# Substitutions in an antibody Fv against a heavy metal transporter

The target was a heavy metal transporter from Anaerolineaceae.

Target sequence: METKTYSIPNIHCMHCIKRIQEAVLAIEGVDFAEADLVSLSLTVDFEAPASDQIIRQTLEGIGYPATV

Starting Fv, numbered sequentially along each chain: VH: QVQLQESGPGLVKPSETLSLTCTVSGGSVSDYRYSWGWIRQPPGKGLEWIGSIDHRRSTKYNPSLKSRVTISVDTSKNQFSLKMNSMTAADTAVYYCARGKLGRLRSGTLYEVNQLDYWGQGTLVTVSS VL: QSALTQPPSVSGAPGQRVAISCTGSSANIGAGSLVHWYQQLPRTAPKLLIYGNFQRHSGVPDRFSGSQSGTSASLVITGLQPEDEADYFCQSWDDSLDAWVFGTGTKVTVL

The two are predicted to dock like this:
Amino acid sequence: METKTYSIPNIHCMHCIKRIQEAVLAIEGVDFAEADLVSLSLTVDFEAPASDQIIRQTLEGIGYPATV
Amino acid sequence: QVQLQESGPGLVKPSETLSLTCTVSGGSVSDYRYSWGWIRQPPGKGLEWIGSIDHRRSTKYNPSLKSRVTISVDTSKNQFSLKMNSMTAADTAVYYCARGKLGRLRSGTLYEVNQLDYWGQGTLVTVSS
Amino acid sequence: QSALTQPPSVSGAPGQRVAISCTGSSANIGAGSLVHWYQQLPRTAPKLLIYGNFQRHSGVPDRFSGSQSGTSASLVITGLQPEDEADYFCQSWDDSLDAWVFGTGTKVTVL
């Protein structure tokens, strides 16, 4: 189990939070996802087959790309 | 690999109670990452979600069936079960058990995403008068 | 009426592209509920194919793809193969019915 925090500048409302969390929680191997409107960040607990690359690709695909 | 297998009677009389059991192997019904569900398919027709249960024994039911459905889990046998009262001919279907994905939010709230990644082979239940 | 409506059938020759629509409403797909897709071969249980609108389940070829727009979702099969002949169902959560719902199903025929 690995934990990572992502910076997501496009977060601007609670609807964004819900959309990000639902999309990331759907990823196989993701256990926990919580996005935060104040810090504009997403914290994810995950294991294989999920990966940093898959999480970043998912975020990009829904219009909320994480910074490097 | 996780495997699910339905067991129970293939024939039920009208007005009686259907009782089905799903045996899980290669995984645990107590796994907090998943919910355990029942789905049915009348012959030649589509799929209907019946309900699900999680590791905390929290249940969620299709409101159209809720008054006559009970789903339970037996952790010692690694099984979960379906009881459906007052069976009629309209309940004739193949019954499947399946595993659905859960996720967690910070508050400990479980979010049911419910992609059903493992299914049993299905068991035909005929309701015959 | 069904909460998620699919065409009853679509057909294509080997190598062709077919698309399967899943038409929902503001109570399900239009409310942001994710869409999952299942393939059901004759006399078998459904198998997860696409989850979370567009993610392929492990072992699913990349000729299968999913998308969502507005109140509808779509499953596309490119490079159609004989083994793709099956029934396909979408699934989503419906806020009005307070239930997981499946689409009406689409039979894909490979000519």

All structures and binding outcomes were computational predictions, and none was measured.

## Mutant 1

In heavy Gly103→Leu / light Leu34→Val, the original glycine had grazed target Leu25 and Asp31, and the leucine had rested against target Glu22. The interface was predicted to be far less stable, and the starting design remained the running best. No reliable pose emerged, so contacts could not explain the loss.

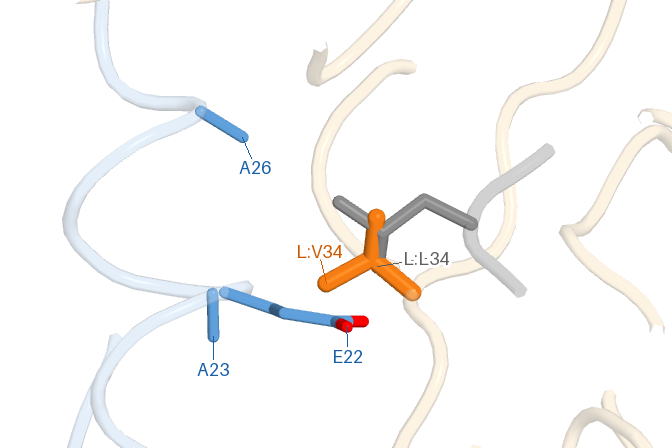
Light Leu34→Val beside target Glu22, Ala23 and Ala26, with the old side chain gray, the new one orange and target residues blue. Dashes in these pictures mark polar contacts in a single prediction; the text goes by what most predictions agree on, which may be fewer bonds.

## Mutant 2

Heavy Arg104→Lys / Tyr111→Gly altered CDR-H3. The arginine had paired its backbone with target Asp31 and Ala33, formed a salt bridge to Asp31 and packed against Phe32. The tyrosine had hydrogen-bonded to target Glu22 and covered Glu22 and Leu25.

The mutant was expected to bind far less strongly and was dropped. It could not be placed confidently. Lysine offers fewer hydrogen bonds than arginine, and glycine adds flexibility while removing packing, so either might have contributed.

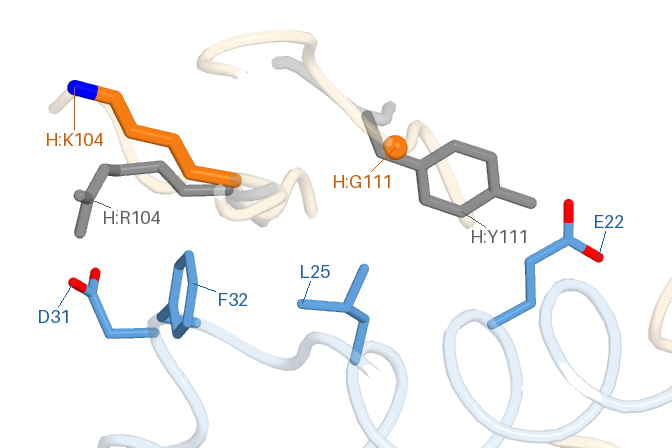
Heavy Arg104→Lys / Tyr111→Gly with target Glu22, Leu25, Asp31 and Phe32.

## Mutant 3

Light His57→Arg replaced a CDR-L2 residue that had hydrogen-bonded to target Glu28. Predicted binding stayed about where it was, and the histidine was retained. Despite its complementary charge, the arginine found no stable partner, and light Tyr51 lost its contacts with target Ile27 and Glu28. These interactions apparently mattered little here.

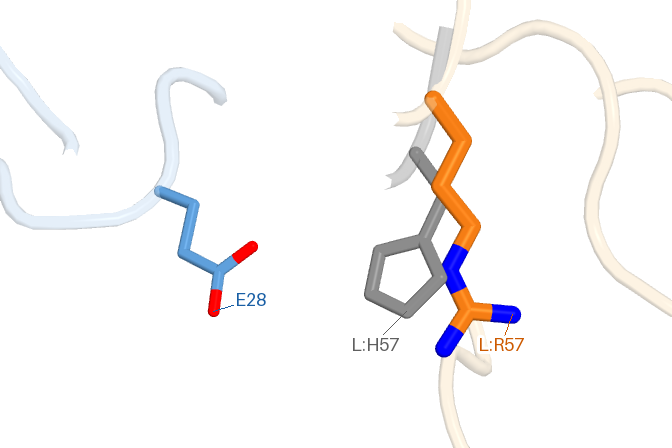
Light His57→Arg with target Glu28.

## Mutant 4

Heavy Leu105→Trp / light Tyr51→Trp enlarged two side chains. The CDR-H3 leucine had brushed target Gln21, Leu25, Phe32 and Ala33. The framework tyrosine had lain against target Ala26, Ile27 and Glu28, hydrogen-bonding to the Glu28 backbone.

The mutant showed far poorer computed binding and was discarded. Either indole might have crowded the interface, but there was no dependable pose to confirm this.

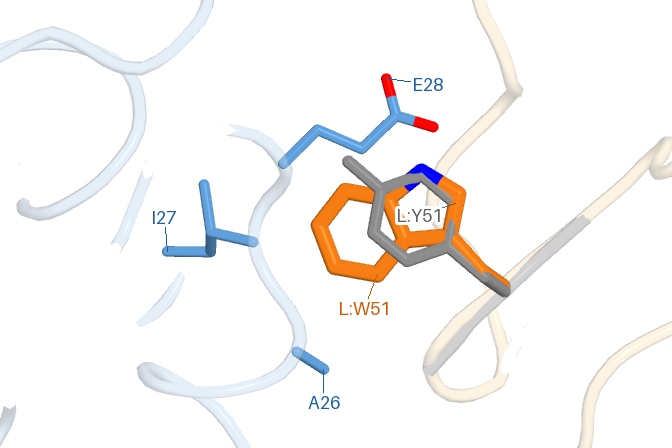
Light Tyr51→Trp, superimposed on the earlier design's pose, with target Ala26, Ile27 and Glu28.

## Mutant 5

Heavy Gln115→Arg / light Gln55→His replaced glutamines that had hydrogen-bonded to the target's Ala26 backbone and Thr58, respectively. The modelled hold on the target was tighter, and this mutant became the running best.

Both hydrogen bonds survived, and heavy Arg115 added packing and a salt bridge with target Glu28. That glutamate lost its packing with light Tyr51 and its hydrogen bond with light His57. The new charge pair was a plausible source of the gain, although neither substitution was tested alone.

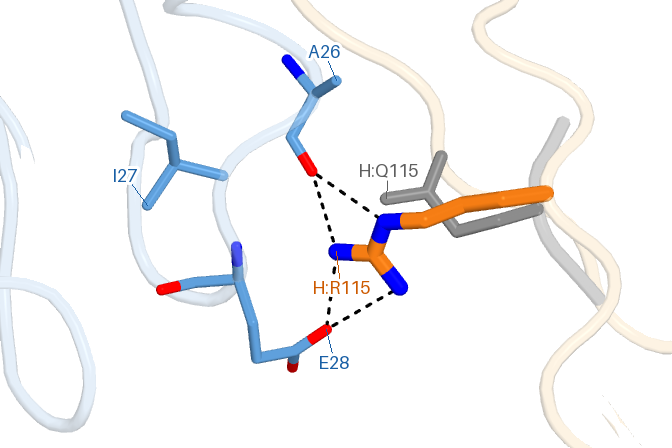
Heavy Gln115→Arg with target Ala26, Ile27 and Glu28.

## Mutant 6

Heavy Val113→Ile lengthened a CDR-H3 side chain that had sat against the target's helical Leu25 and Ala26. Swapping in isoleucine gave a stronger predicted binder, which became the running best.

The isoleucine kept both contacts and also reached target Glu22, suggesting that its extra carbon filled space along the helix. Elsewhere, heavy Leu105 replaced heavy Arg106 in packing against target Glu34, while heavy Lys101 and Arg104 lost hydrogen bonds to the target's Leu25 and Asp31 backbones, respectively.

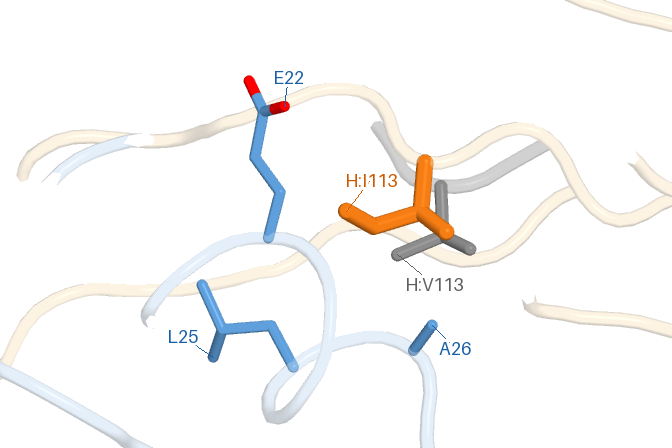
Heavy Val113→Ile with target Glu22, Leu25 and Ala26.

## Mutant 7

Heavy Arg104→Ile / heavy Tyr111→Phe / light Leu34→Pro were introduced together. In the running best, the arginine engaged target Asp31 and Phe32, the tyrosine target Glu22, and the leucine target Ala23. The modelled interface was less stable, and the substitutions were not kept.

Heavy Ile104 touched target Phe32 and paired with the Ala33 backbone, heavy Phe111 met target Leu25, and light Pro34 met target Glu22. Heavy Arg106 gained contacts along the target strand, but target Asp31 lost both its salt bridge and its contacts with heavy Tyr32, which may have outweighed the gains.

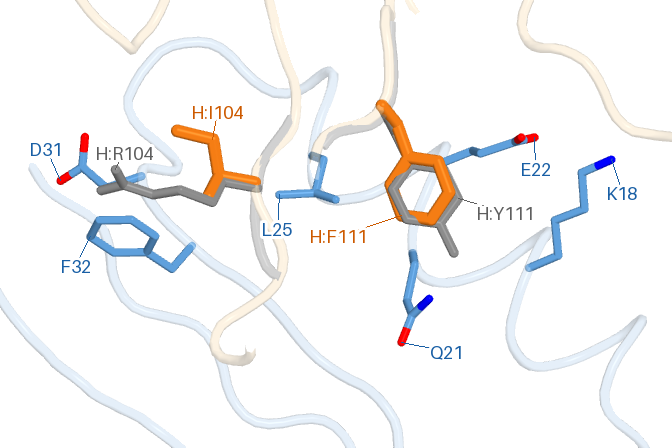
Heavy Arg104→Ile / Tyr111→Phe with target Lys18, Gln21, Glu22, Leu25, Asp31 and Phe32.

## Mutant 8

Light Tyr51→Gly removed a ring that had packed against target Ala26 and Ile27 and hydrogen-bonded to the Glu28 backbone. The mutant was predicted to bind far less strongly, so the tyrosine stayed.

Glycine made no lasting contact, and new interactions from light His55 and His57 did not compensate. Because mutant 3 had tolerated losing the tyrosine's hydrogen bond, the ring's bulk against target Ala26 was probably the more important feature.

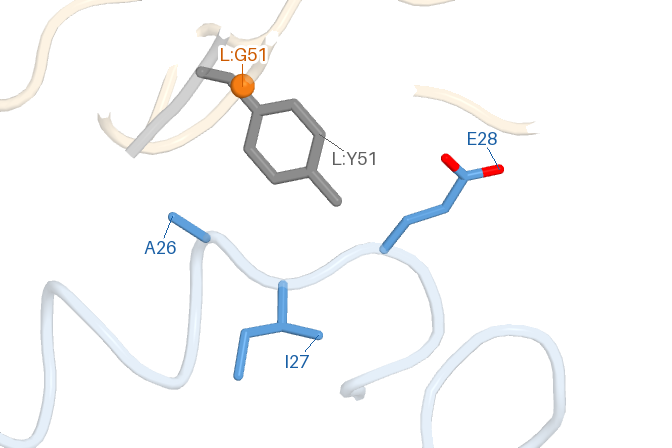
Light Tyr51→Gly with target Ala26, Ile27 and Glu28.

## Mutant 9

This mutant combined heavy Leu105→Val / heavy Arg115→Phe / light Leu34→Glu. Heavy Leu105 had contacted target Gln21 and Glu34, the arginine target Ala26 and Glu28, and light Leu34 target Ala23. Computed binding became far worse, and the running best stood.

No trustworthy pose was obtained. Possible causes included removing a positive charge beside target Glu28 and introducing a negative one near target Glu22.

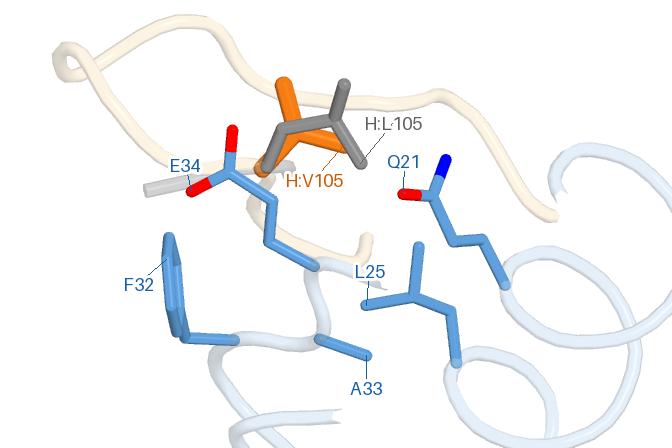
Heavy Leu105→Val with target Gln21, Leu25, Phe32, Ala33 and Glu34.

## Mutant 10

The substitutions were heavy Tyr32→His / heavy Tyr111→Ile / light His57→Phe. Heavy Tyr32, in CDR-H1, had packed and hydrogen-bonded with target Asp31, heavy Tyr111 had leaned on target Glu22, and light His57 had skimmed target Glu28. The mutant showed better predicted binding and became the running best.

Heavy Ile111 settled against target Leu25, whereas heavy His32 only grazed target Asp31 and light Phe57 had no consistent partner. Heavy Lys101 and Arg104 regained their hydrogen bonds to the target's Leu25 and Asp31 backbones. Aliphatic packing and a better-seated CDR-H3 may have helped, but the individual contributions were unresolved.

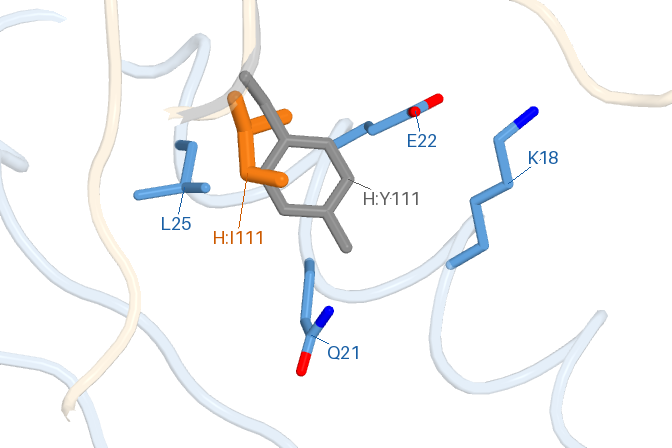
Heavy Tyr111→Ile with target Lys18, Gln21, Glu22 and Leu25.

## Mutant 11

Heavy Arg115→Tyr / light Phe57→Trp replaced the arginine bonded to the target's Ala26 backbone and Glu28 carboxylate, along with a phenylalanine lacking stable contacts. The predicted hold was far looser, and the pair was rejected.

Heavy Tyr115 packed against target Ala26 and light Trp57 against target Glu28. However, the arginine's bonds disappeared, as did those from heavy Lys101 to the target's Leu25 and Val30 backbones. Aromatic packing seemed a poor replacement for this polar network.

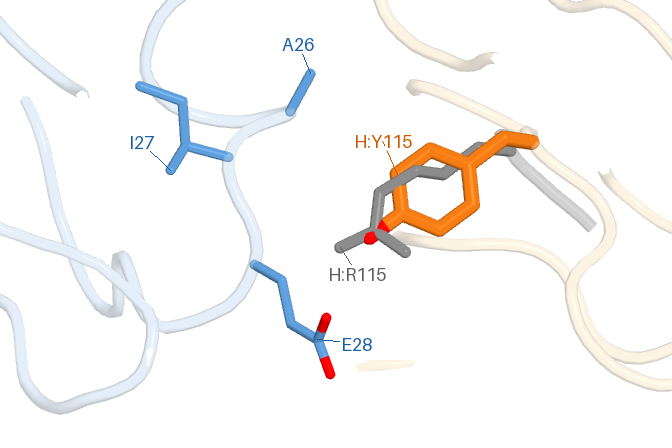
Heavy Arg115→Tyr with target Ala26, Ile27 and Glu28.

## Mutant 12

In heavy Gly103→Ser / Arg104→Lys, the glycine had lightly touched target Leu25 and Asp31, and the arginine had held the target strand from Asp31 to Ala33. The exchange left a weaker predicted binder and was not carried forward.

The serine packed against target Leu25 and hydrogen-bonded to its backbone, but the lysine retained only the Phe32 contact, and heavy Lys101 and Arg106 lost hydrogen bonds. Positive charge alone may have been insufficient at heavy position 104, or the serine may have displaced heavy Lys101.

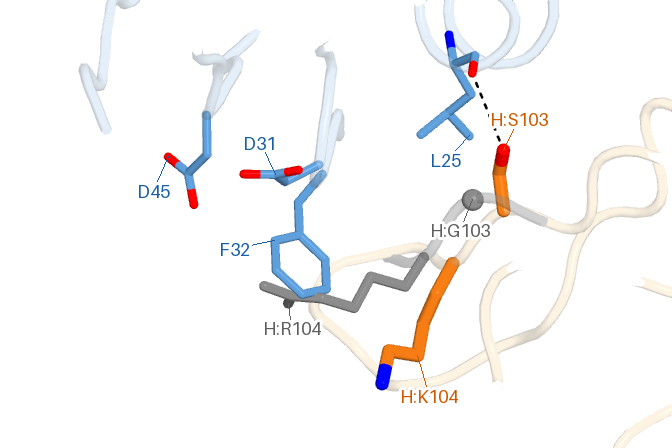
Heavy Gly103→Ser / Arg104→Lys with target Leu25, Asp31, Phe32 and Asp45.

## Mutant 13

In heavy Arg106→Ser / light Tyr51→Lys, the arginine had made a backbone hydrogen bond to target Glu34, and the tyrosine had engaged target Ala26 and the Glu28 backbone. The computed interface was far less stable, leaving the running best unchanged.

The serine hydrogen-bonded to target Glu34 and touched Phe32, while the lysine scarcely reached target Ala26 or Glu28. As in mutant 8, loss of the ring was a likely cause, although the serine could not be excluded.

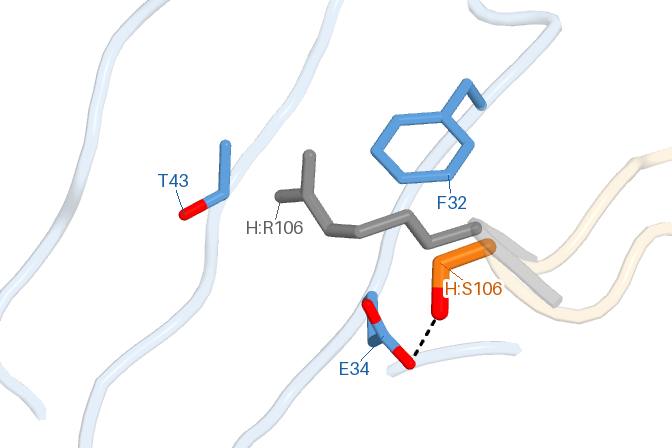
Heavy Arg106→Ser with target Phe32, Glu34 and Thr43.

## Mutant 14

Light Ala31→Gln / Phe54→Thr / His55→Trp altered CDR-L1 and CDR-L2. The alanine had made a backbone hydrogen bond to target His15, the phenylalanine had covered target Thr58 and Gly61, and the histidine had hydrogen-bonded to Thr58. The mutant was expected to bind less strongly and was set aside.

Both hydrogen bonds persisted, and the tryptophan added packing against target Ile54 and Gln57, but the threonine made no sustained contact. Losing a flat ring over the helix surface at target Gly61 possibly cost more than the tryptophan supplied.

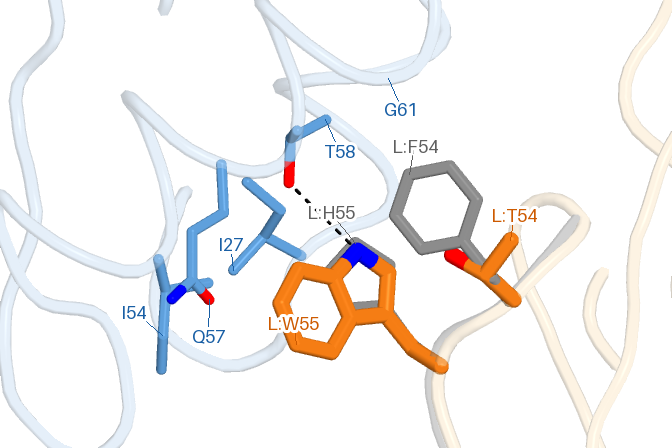
Light Phe54→Thr / His55→Trp with target Ile27, Ile54, Gln57, Thr58 and Gly61.

## Mutant 15

Heavy Gly103→Pro / Leu105→Tyr / Ile113→Val all lay in CDR-H3. The glycine had bordered target Leu25 and Asp31, the leucine had met target Gln21, and the isoleucine had spanned target Glu22, Leu25 and Ala26. Predicted binding became far worse, and the mutant was discarded.

Its placement was uncertain. Valine had supported a defined pose in earlier designs, so proline's backbone restriction or tyrosine's bulk seemed likelier explanations for so large a loss.

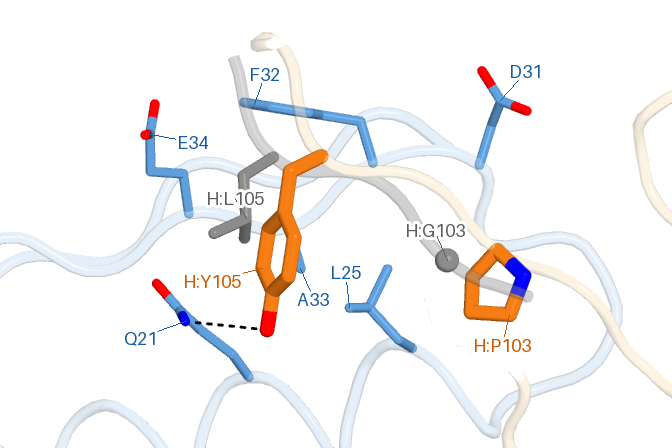
Heavy Gly103→Pro / Leu105→Tyr with target Gln21, Leu25, Asp31, Phe32, Ala33 and Glu34.

## Final design

Mutant 10 was the overall best, with a confidently modelled interface and far better predicted binding than the start. It carried heavy Tyr32→His / Tyr111→Ile / Val113→Ile / Gln115→Arg and light Gln55→His / His57→Phe.

Final sequence: VH: QVQLQESGPGLVKPSETLSLTCTVSGGSVSDHRYSWGWIRQPPGKGLEWIGSIDHRRSTKYNPSLKSRVTISVDTSKNQFSLKMNSMTAADTAVYYCARGKLGRLRSGTLIEINRLDYWGQGTLVTVSS VL: QSALTQPPSVSGAPGQRVAISCTGSSANIGAGSLVHWYQQLPRTAPKLLIYGNFHRFSGVPDRFSGSQSGTSASLVITGLQPEDEADYFCQSWDDSLDAWVFGTGTKVTVL

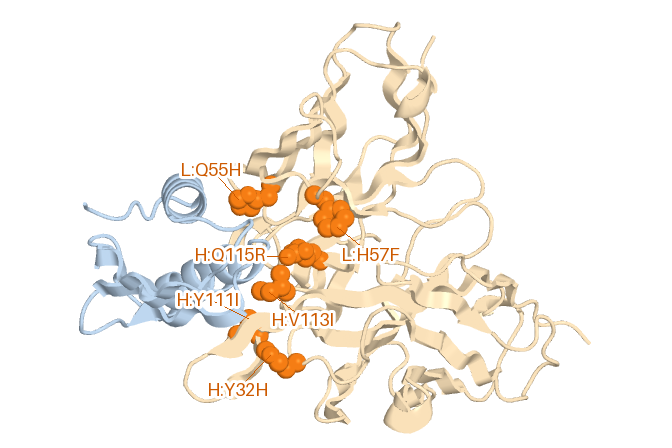
The final complex, with the target pale blue, the binder pale orange and side chains that differ from the start as orange spheres.

## What the predictions favored

The predictions favored a CDR-H3 that met the target's acidic residues with arginines: heavy Arg104 at Asp31, where it also paired with the strand backbone, and heavy Arg115 at Glu28. Heavy Lys101 bonded to the target backbone, while aliphatic heavy Ile111 and Ile113 covered the helix around target Leu25. Only heavy Ile113 was shown to help on its own. On the light chain, the preferred residues were aromatic Tyr51 against target Ala26, aromatic Phe54 over target Thr58 and Gly61, and a hydrogen-bonding side chain at position 55. Light position 57 appeared more permissive.

The clearest change to avoid was removing the light Tyr51 ring. Replacing either key arginine, heavy Gly103, heavy Leu105 or light Leu34 also accompanied poorer predicted binding, although always in combination with other substitutions. New contacts generally did not rescue mutants that gave up these salt bridges or aromatic contacts.